Mutations in a minibinder against an Hpt domain-containing protein

The target is an Hpt domain-containing protein from Alphaproteobacteria.

Target sequence: METKAKLRITIDKDLEDIVPGYLENREKDVILLPQAIRENNFDSLKMIGHRMKGSGAGYGFQQISDIGNSIEQAAAIQDLATIRDCLDQLIDYLGKIEVVYE

Starting binder sequence: HLSPEEKEEVRRIARARAEAIAERAKEKLRERGREALPAIVAEVLRALAQLFRWMKARIGDPTDDLNDIADDVLDSVREEAR

Predicted structure:
């Protein structure tokens, strides 16, 4: 059993007012993705992936952008297995990050 | 306390200001080139954080509206860099 390590993300203090809302929206994506998977709703899966891809790196969350790109590409070819793996990666990432403002 | 009409005017102003932030960022990207994208994105996020503070002070927690605006602005700027 692997010990879950924290991942420290240092973000400019000037952004402290928008980062919590950004992460809250990614937690909503964790809720929406299983629903879209169950419904085979690839349009929603593409849209969620595209949004994550376009936004994560700018805040300092490169892995969110990487996961979003993978979801969008997998949705385009209807690869649900890959999308489930991406969902697991997103849940793990959100659960281990620790944001520090400087 | 603001009326519903006054709150909607604050939202309209915020959308217009966010669009201006995006357009100015694209102008800077065209002038400075693609290497400047990280610095320009940092400037955009700071401007958006200030705009969000301005909105919160006037109409309370605008999270749903503002998060969508921020995603759209960043997406628009990154598309310009392609």
């Amino acid at each position: 059993m692997e010990t879950k390590a924290k991942l420290r993300i240092t973000i400019d203090k000037d952004l402290e007012d928008i980062v919590p809302g950004y992460l809250e929206n990614r937690e909503k994506d964790v809720i929406l993705l299983p629903q879209a998977i169950r419904e085979n709703n690839f349009d929603s899966l593409k849209m969620i992936g595209h949004r994550m891809k376009g936004s994560g790196a700018g805040y300092g969350f490169q892995q969110i952008s990487d996961i979003g790109n993978s979801i969008e590409q997998a949705a385009a070819i209807q690869d649900l297995a890959t999308i489930r793996d991406c969902l697991d990666q997103l849940i793990d990432y959100l659960g281990k990050i620790e944001v520090v403002y400087e | 306390h603001l009326s519903p009409e006054e709150k909607e005017e604050v939202r309209r102003i915020a959308r217009a200001r966010a669009e201006a932030i995006a357009e100015r960022a694209k102008e800077k990207l065209r002038e400075r080139g693609r290497e400047a994208l990280p610095a320009i994105v940092a400037e955009v996020l700071r401007a958006l954080a200030q705009l969000f503070r301005w909105m919160k002070a006037r109409i309370g927690d605008p999270t749903d509206d503002l998060n969508d605006i921020a995603d759209d602005v960043l997406d628009s700027v990154r598309e310009e860099a392609r």

All structures and outcomes described here come from computation, and none has been measured in an experiment.

The first trial applies R53F/R82N to the starting binder. R53, on binder helix 2, lies against target D17 and forms a salt bridge with it, while the terminal R82 sits near the like charge of target K53. The pair is predicted to impair binding, and the variant has no reliable placement on the target. Losing the salt bridge may outweigh any relief of repulsion, although the two effects are not separated.

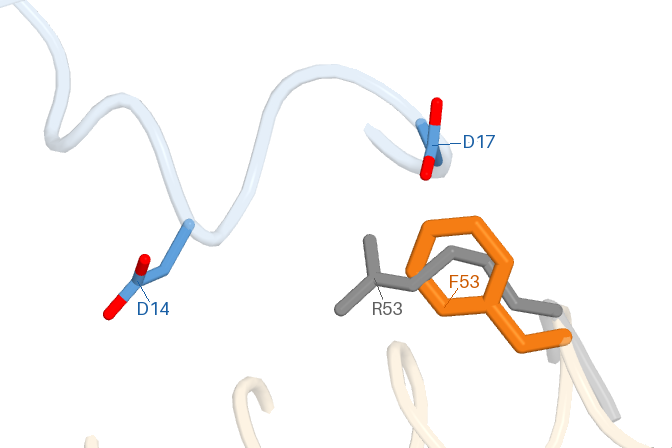
R53F beside target D14 and D17, with the old side chain in gray, the new one in orange and target residues in blue. In every panel, a dashed line is a polar contact in that particular model; some don't hold up in repeat predictions, and the text doesn't count them.

Trial 2 tests L45H/F52V, both on helix 2. L45 rests against target L15, I18, G58 and Y59, and F52 against target I18. The variant ranks worse, and its binding mode is uncertain. A polar ring and a shorter side chain probably both cover this largely nonpolar surface less well.

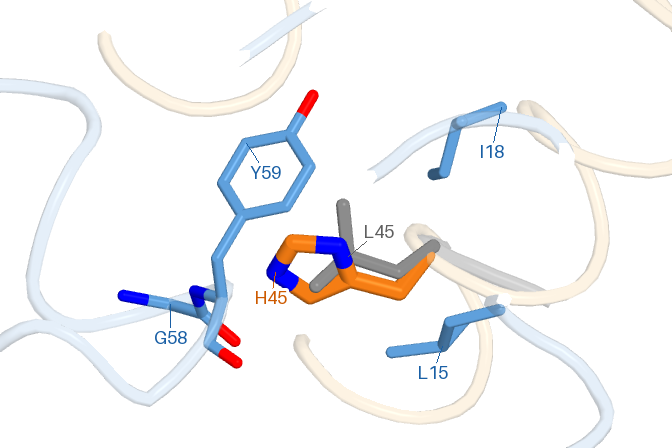
L45H laid onto the earlier design's pose, with target L15, I18, G58 and Y59.

In trial 3 the mutations are L48T/D71Y. L48 only grazes target I18, and D71, on helix 3, lies against target R51. Predicted affinity decreases. With no dependable model of the complex, the loss cannot be assigned to either mutation.

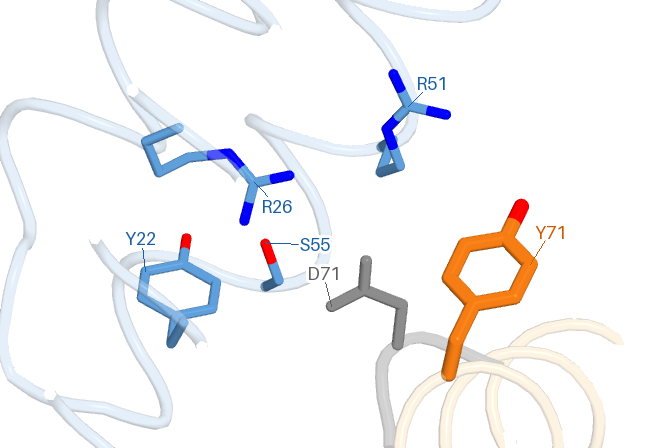
D71Y with target Y22, R26, R51 and S55.

Trial 4 combines F52P/L74M. F52 covers target I18, and L74, on helix 3, contacts target S55 and Y59. The combination is expected to hurt, and no trustworthy pose emerges. Proline removes the aromatic ring and tends to disrupt a helix, so it is the likelier cause, but the methionine is not tested alone.

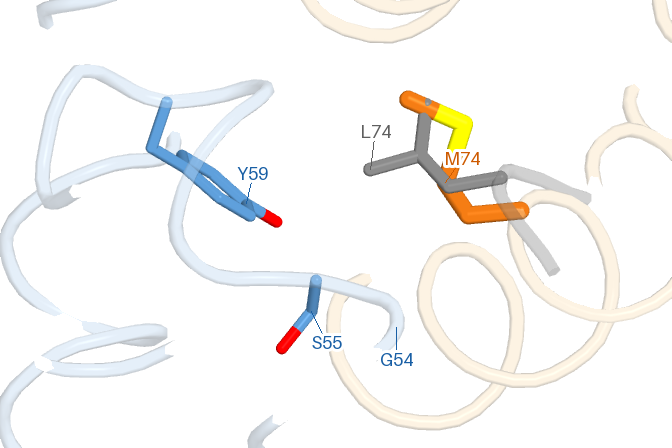
L74M with target G54, S55 and Y59.

Trial 5 introduces D64E/R78Y on helix 3, where D64 forms a salt bridge with target K28 and R78 lies over target G54. The pair is predicted to improve binding, and the variant becomes the incumbent. Y78 still covers G54 and adds a hydrogen bond to its backbone. E64 makes no consistent contact in this model, and binder D75 loses its hydrogen bond to target H50. A flat ring plausibly suits the backbone that a glycine leaves exposed, though the gain belongs to the pair.

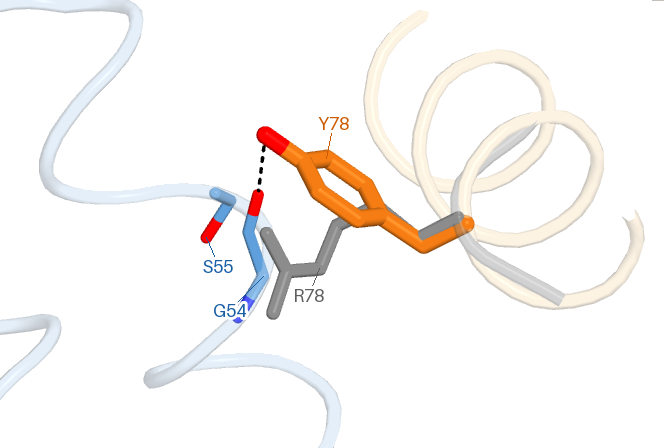
R78Y with target G54 and S55, the old binder laid onto the new pose.

Trial 6 makes the single mutation L45F, replacing the leucine that sits among target L15, I18, G58 and Y59. Predicted affinity decreases sharply, and the binder can no longer be placed with confidence. Since phenylalanine is also hydrophobic, the result suggests that this site limits size and shape.

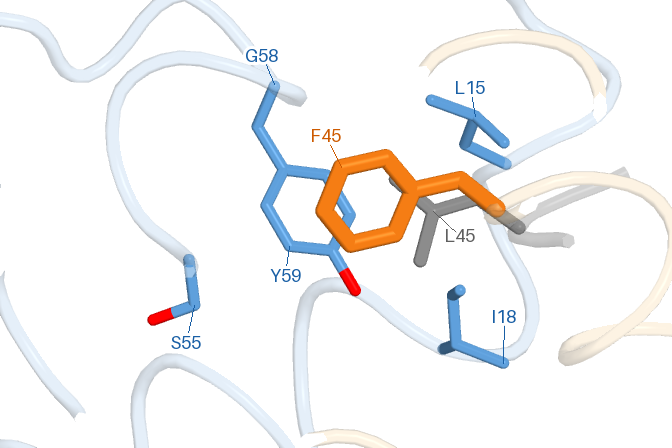
L45F with target L15, I18, S55, G58 and Y59.

R46E/A70G follows in trial 7. R46, on helix 2, forms salt bridges with target D12 and D14, and A70, on helix 3, just reaches target Y59. The variant ranks far worse and lacks a credible pose. Glutamate would face aspartates of its own charge, and glycine may loosen the helix; either could contribute.

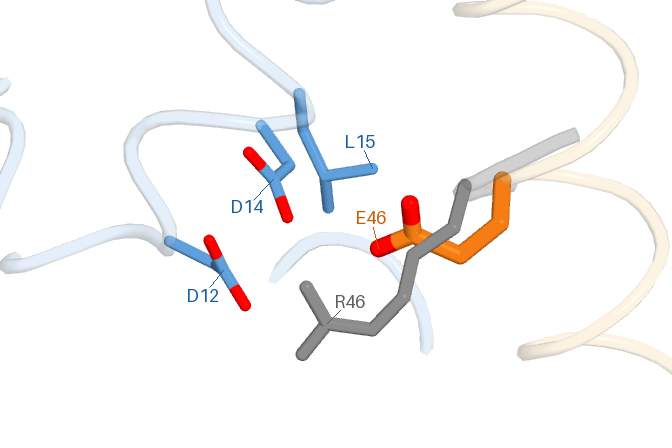
R46E with target D12, D14 and L15.

Trial 8 tests L45D/F52S. L45 occupies its site by target L15, I18, G58 and Y59, and in the incumbent F52 touches target D17 as well as I18. The pair is predicted to be very harmful, leaving the binding mode unresolved. Both replacements are small and polar, and burying the charge of an aspartate against nonpolar groups is likely to be especially costly.

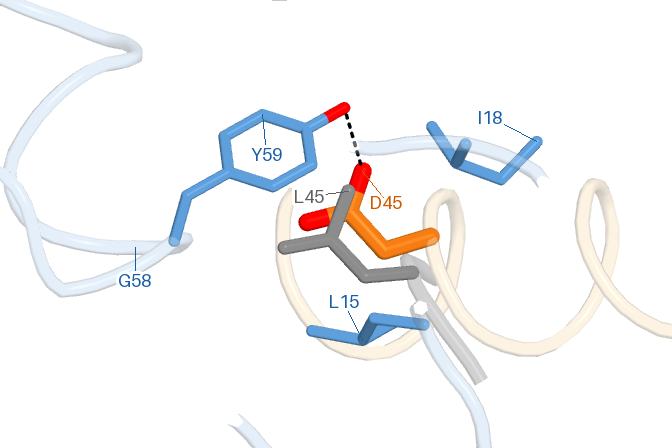
L45D with target L15, I18, G58 and Y59.

Trial 9 pairs R53D/T63I. Here R53 bridges to target D17 and hydrogen bonds to the backbone of target D14, while T63, on helix 3, brushes target E24. The mutations are expected to hurt considerably, and no reliable complex is obtained. Aspartate can reproduce neither arginine interaction and probably repels the acidic patch. The share due to T63I is unknown.

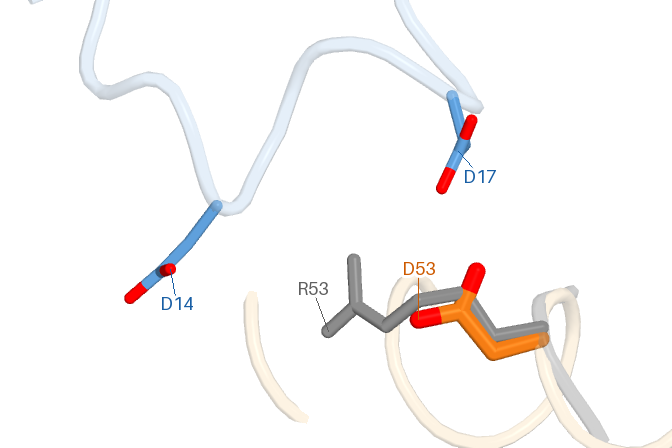
R53D laid onto the earlier design's pose, with target D14 and D17.

In trial 10 the only mutation is A49Y. This helix 2 alanine sits against target L15 and I18. The variant ranks far worse, with no well-defined position on the target. The helix probably approaches too closely here to leave room for a tyrosine.

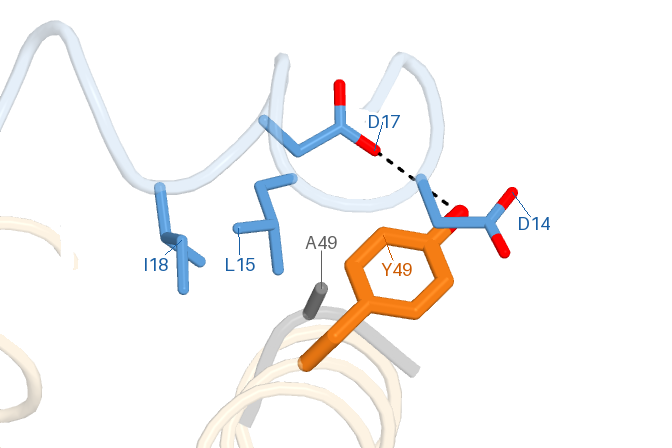
A49Y with target D14, L15, D17 and I18.

Trial 11 is also a single mutation, L66F, at a helix 3 leucine that makes only slight contact with target I18. Predicted affinity increases, and the mutation is carried forward. F66 now rests firmly on I18, while binder L45 gives up its own contact with that residue. The larger ring appears to fill space that leucine left open.

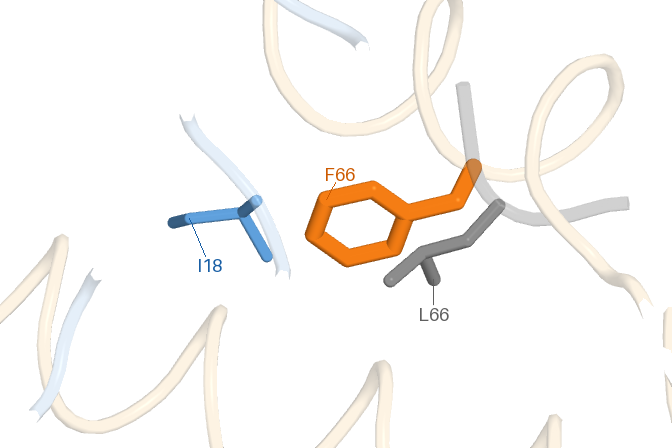
L66F with target I18.

Trial 12 applies A70M/D71Y. A70 scarcely reaches target Y59. In the incumbent, D71 hydrogen bonds to target N25, forms salt bridges with target R26 and R51, and lies against R51. The pair is predicted to improve binding greatly and gives the new incumbent. M70 extends to target Y22 and Y59, and Y71 hydrogen bonds to N25 and R26 while lying against R51 and target S55. Elsewhere, binder R46 trades its salt bridge with target D14 for packing, binder N67 stops packing on target G21, and binder R82 loses a hydrogen bond to target H50.

Fuller coverage of the surface probably outweighs the lost charge pairs. D71Y was also part of the lower-ranked variant in trial 3, so its value may depend on the surrounding residues, or L48T may have masked it. Neither mutation can be credited alone.

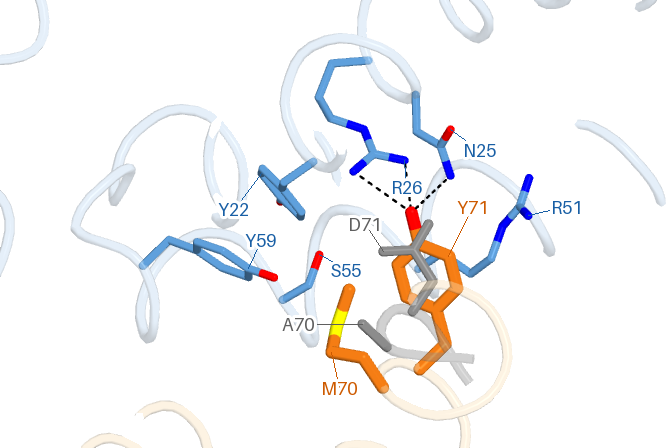
A70M/D71Y with target Y22, N25, R26, R51, S55 and Y59.

Trial 13 tests R46K/E64D. R46 forms a salt bridge with target D12 and rests on target D14, and E64 pairs with target K28 in the incumbent's model. The mutations are predicted to be harmless but bring no gain, so the incumbent stays. K46 keeps the bridge to D12 and lies against both aspartates, and D64 keeps the bridge to K28. Charge seems to matter more than the exact side chain at these positions.

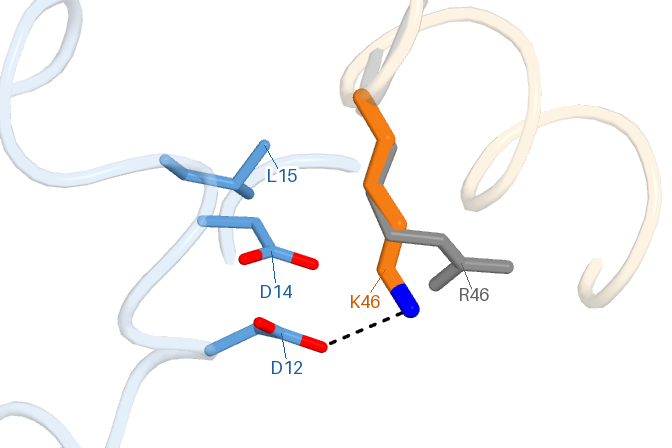
R46K with target D12, D14 and L15.

Trial 14 introduces T63H/D75N on helix 3. T63 now sits against target G21, and D75 again hydrogen bonds to target H50. Predicted affinity decreases markedly. N75 retains its hydrogen bond, but H63 hardly reaches G21. Binder E64 loses its bridge to target K28, binder N67 exchanges its hydrogen bond to the G21 backbone for one to target N25, and binder Y71 loses its bond to N25. The bulkier histidine may disturb this end of the helix, although removing the charge at position 75 could also matter.

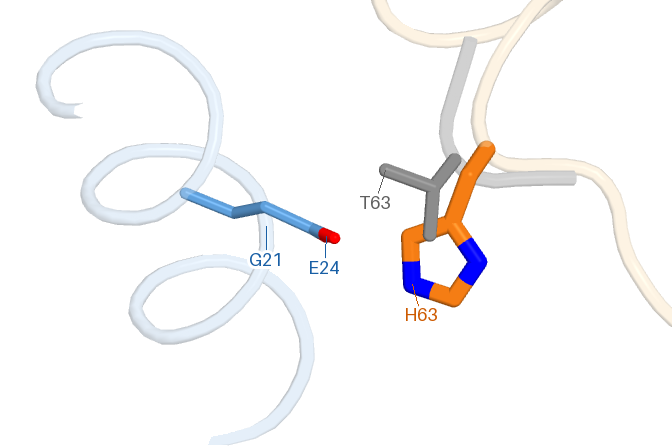
T63H with target G21 and E24.

In trial 15 the mutations are R53M/D75G. R53 lies along target D17, bridges to it and hydrogen bonds to the backbone of target D14, while D75 bonds to target H50. The pair is predicted to impair binding severely, and the pose becomes uncertain. Methionine offers length without charge or a hydrogen bond donor, and glycine cannot reach H50. Every replacement of R53 is consistent with a need for its positive charge, though each comes with a second mutation.

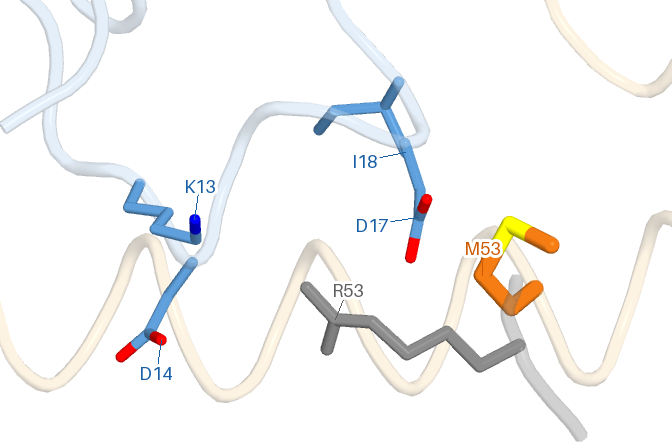
R53M with target K13, D14, D17 and I18.

Trial 16 combines V41P/L45I on helix 2. V41 lightly touches target G58, and L45 contacts target L15, G58 and Y59. The variant ranks far worse. I45 keeps the leucine's partners and P41 has no stable contact, but the binder shifts on the target. Binder L37 meets target K53, and binder N67 gains packing on target G21 and a hydrogen bond to target E24. Meanwhile, binder R46 and R53 stop packing on target D14 and D17, respectively, and binder E64 parts from target K28. Proline may distort the helix, or the branching of isoleucine may alter how it seats.

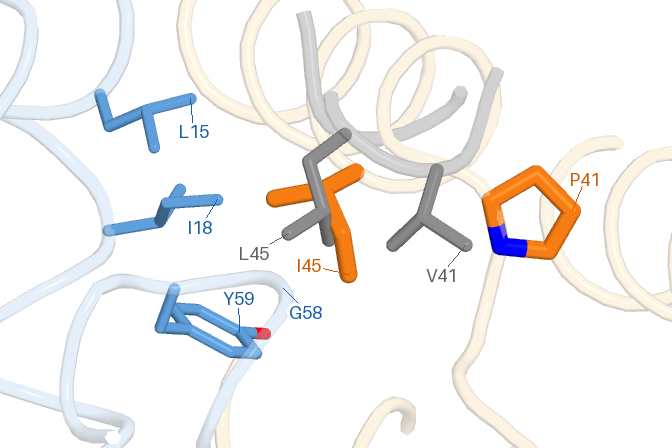
V41P/L45I with target L15, I18, G58 and Y59.

The best design overall is the incumbent from trial 12, which carries D64E/L66F/A70M/D71Y/R78Y, all on helix 3. It ranks far better than the starting binder, and its interface is predicted with confidence.

Final binder sequence: HLSPEEKEEVRRIARARAEAIAERAKEKLRERGREALPAIVAEVLRALAQLFRWMKARIGDPTEDFNDIMYDVLDSVYEEAR

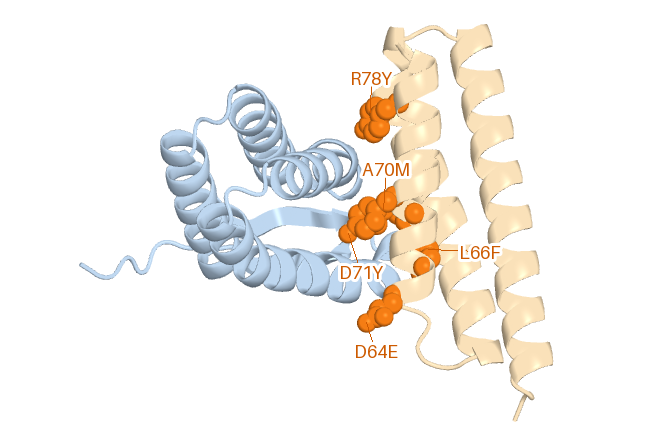
The final complex, with the target in pale blue, the binder in pale orange and the side chains that differ from the start as orange spheres.

For this target, the predictions favor a closely fitted nonpolar core around target L15, I18, Y22 and Y59. On binder helix 2, that means leucine at 45, a small residue at 49 and probably phenylalanine at 52. Helix 3 accepts more bulk, with F66 on target I18, M70 against target Y22 and Y59, and L74 on target S55. The tyrosines at binder 71 and 78, each gained as part of a pair, cover target R51, S55 and G54, and Y71 also hydrogen bonds to target N25 and R26.

Around this core, the predictions favor arginine or lysine at binder 46 and arginine at 53, facing target D12, D14 and D17, and either acidic residue at binder 64, facing target K28. Binder T63 and N67 near target G21, and D75 near target H50, appear worth keeping. The clearest changes to avoid are aromatic rings at binder 45 and 49. Paired mutations also argue against polar residues in the core, loss or reversal of the charges facing the acidic patch, and proline or glycine within the contacting helices.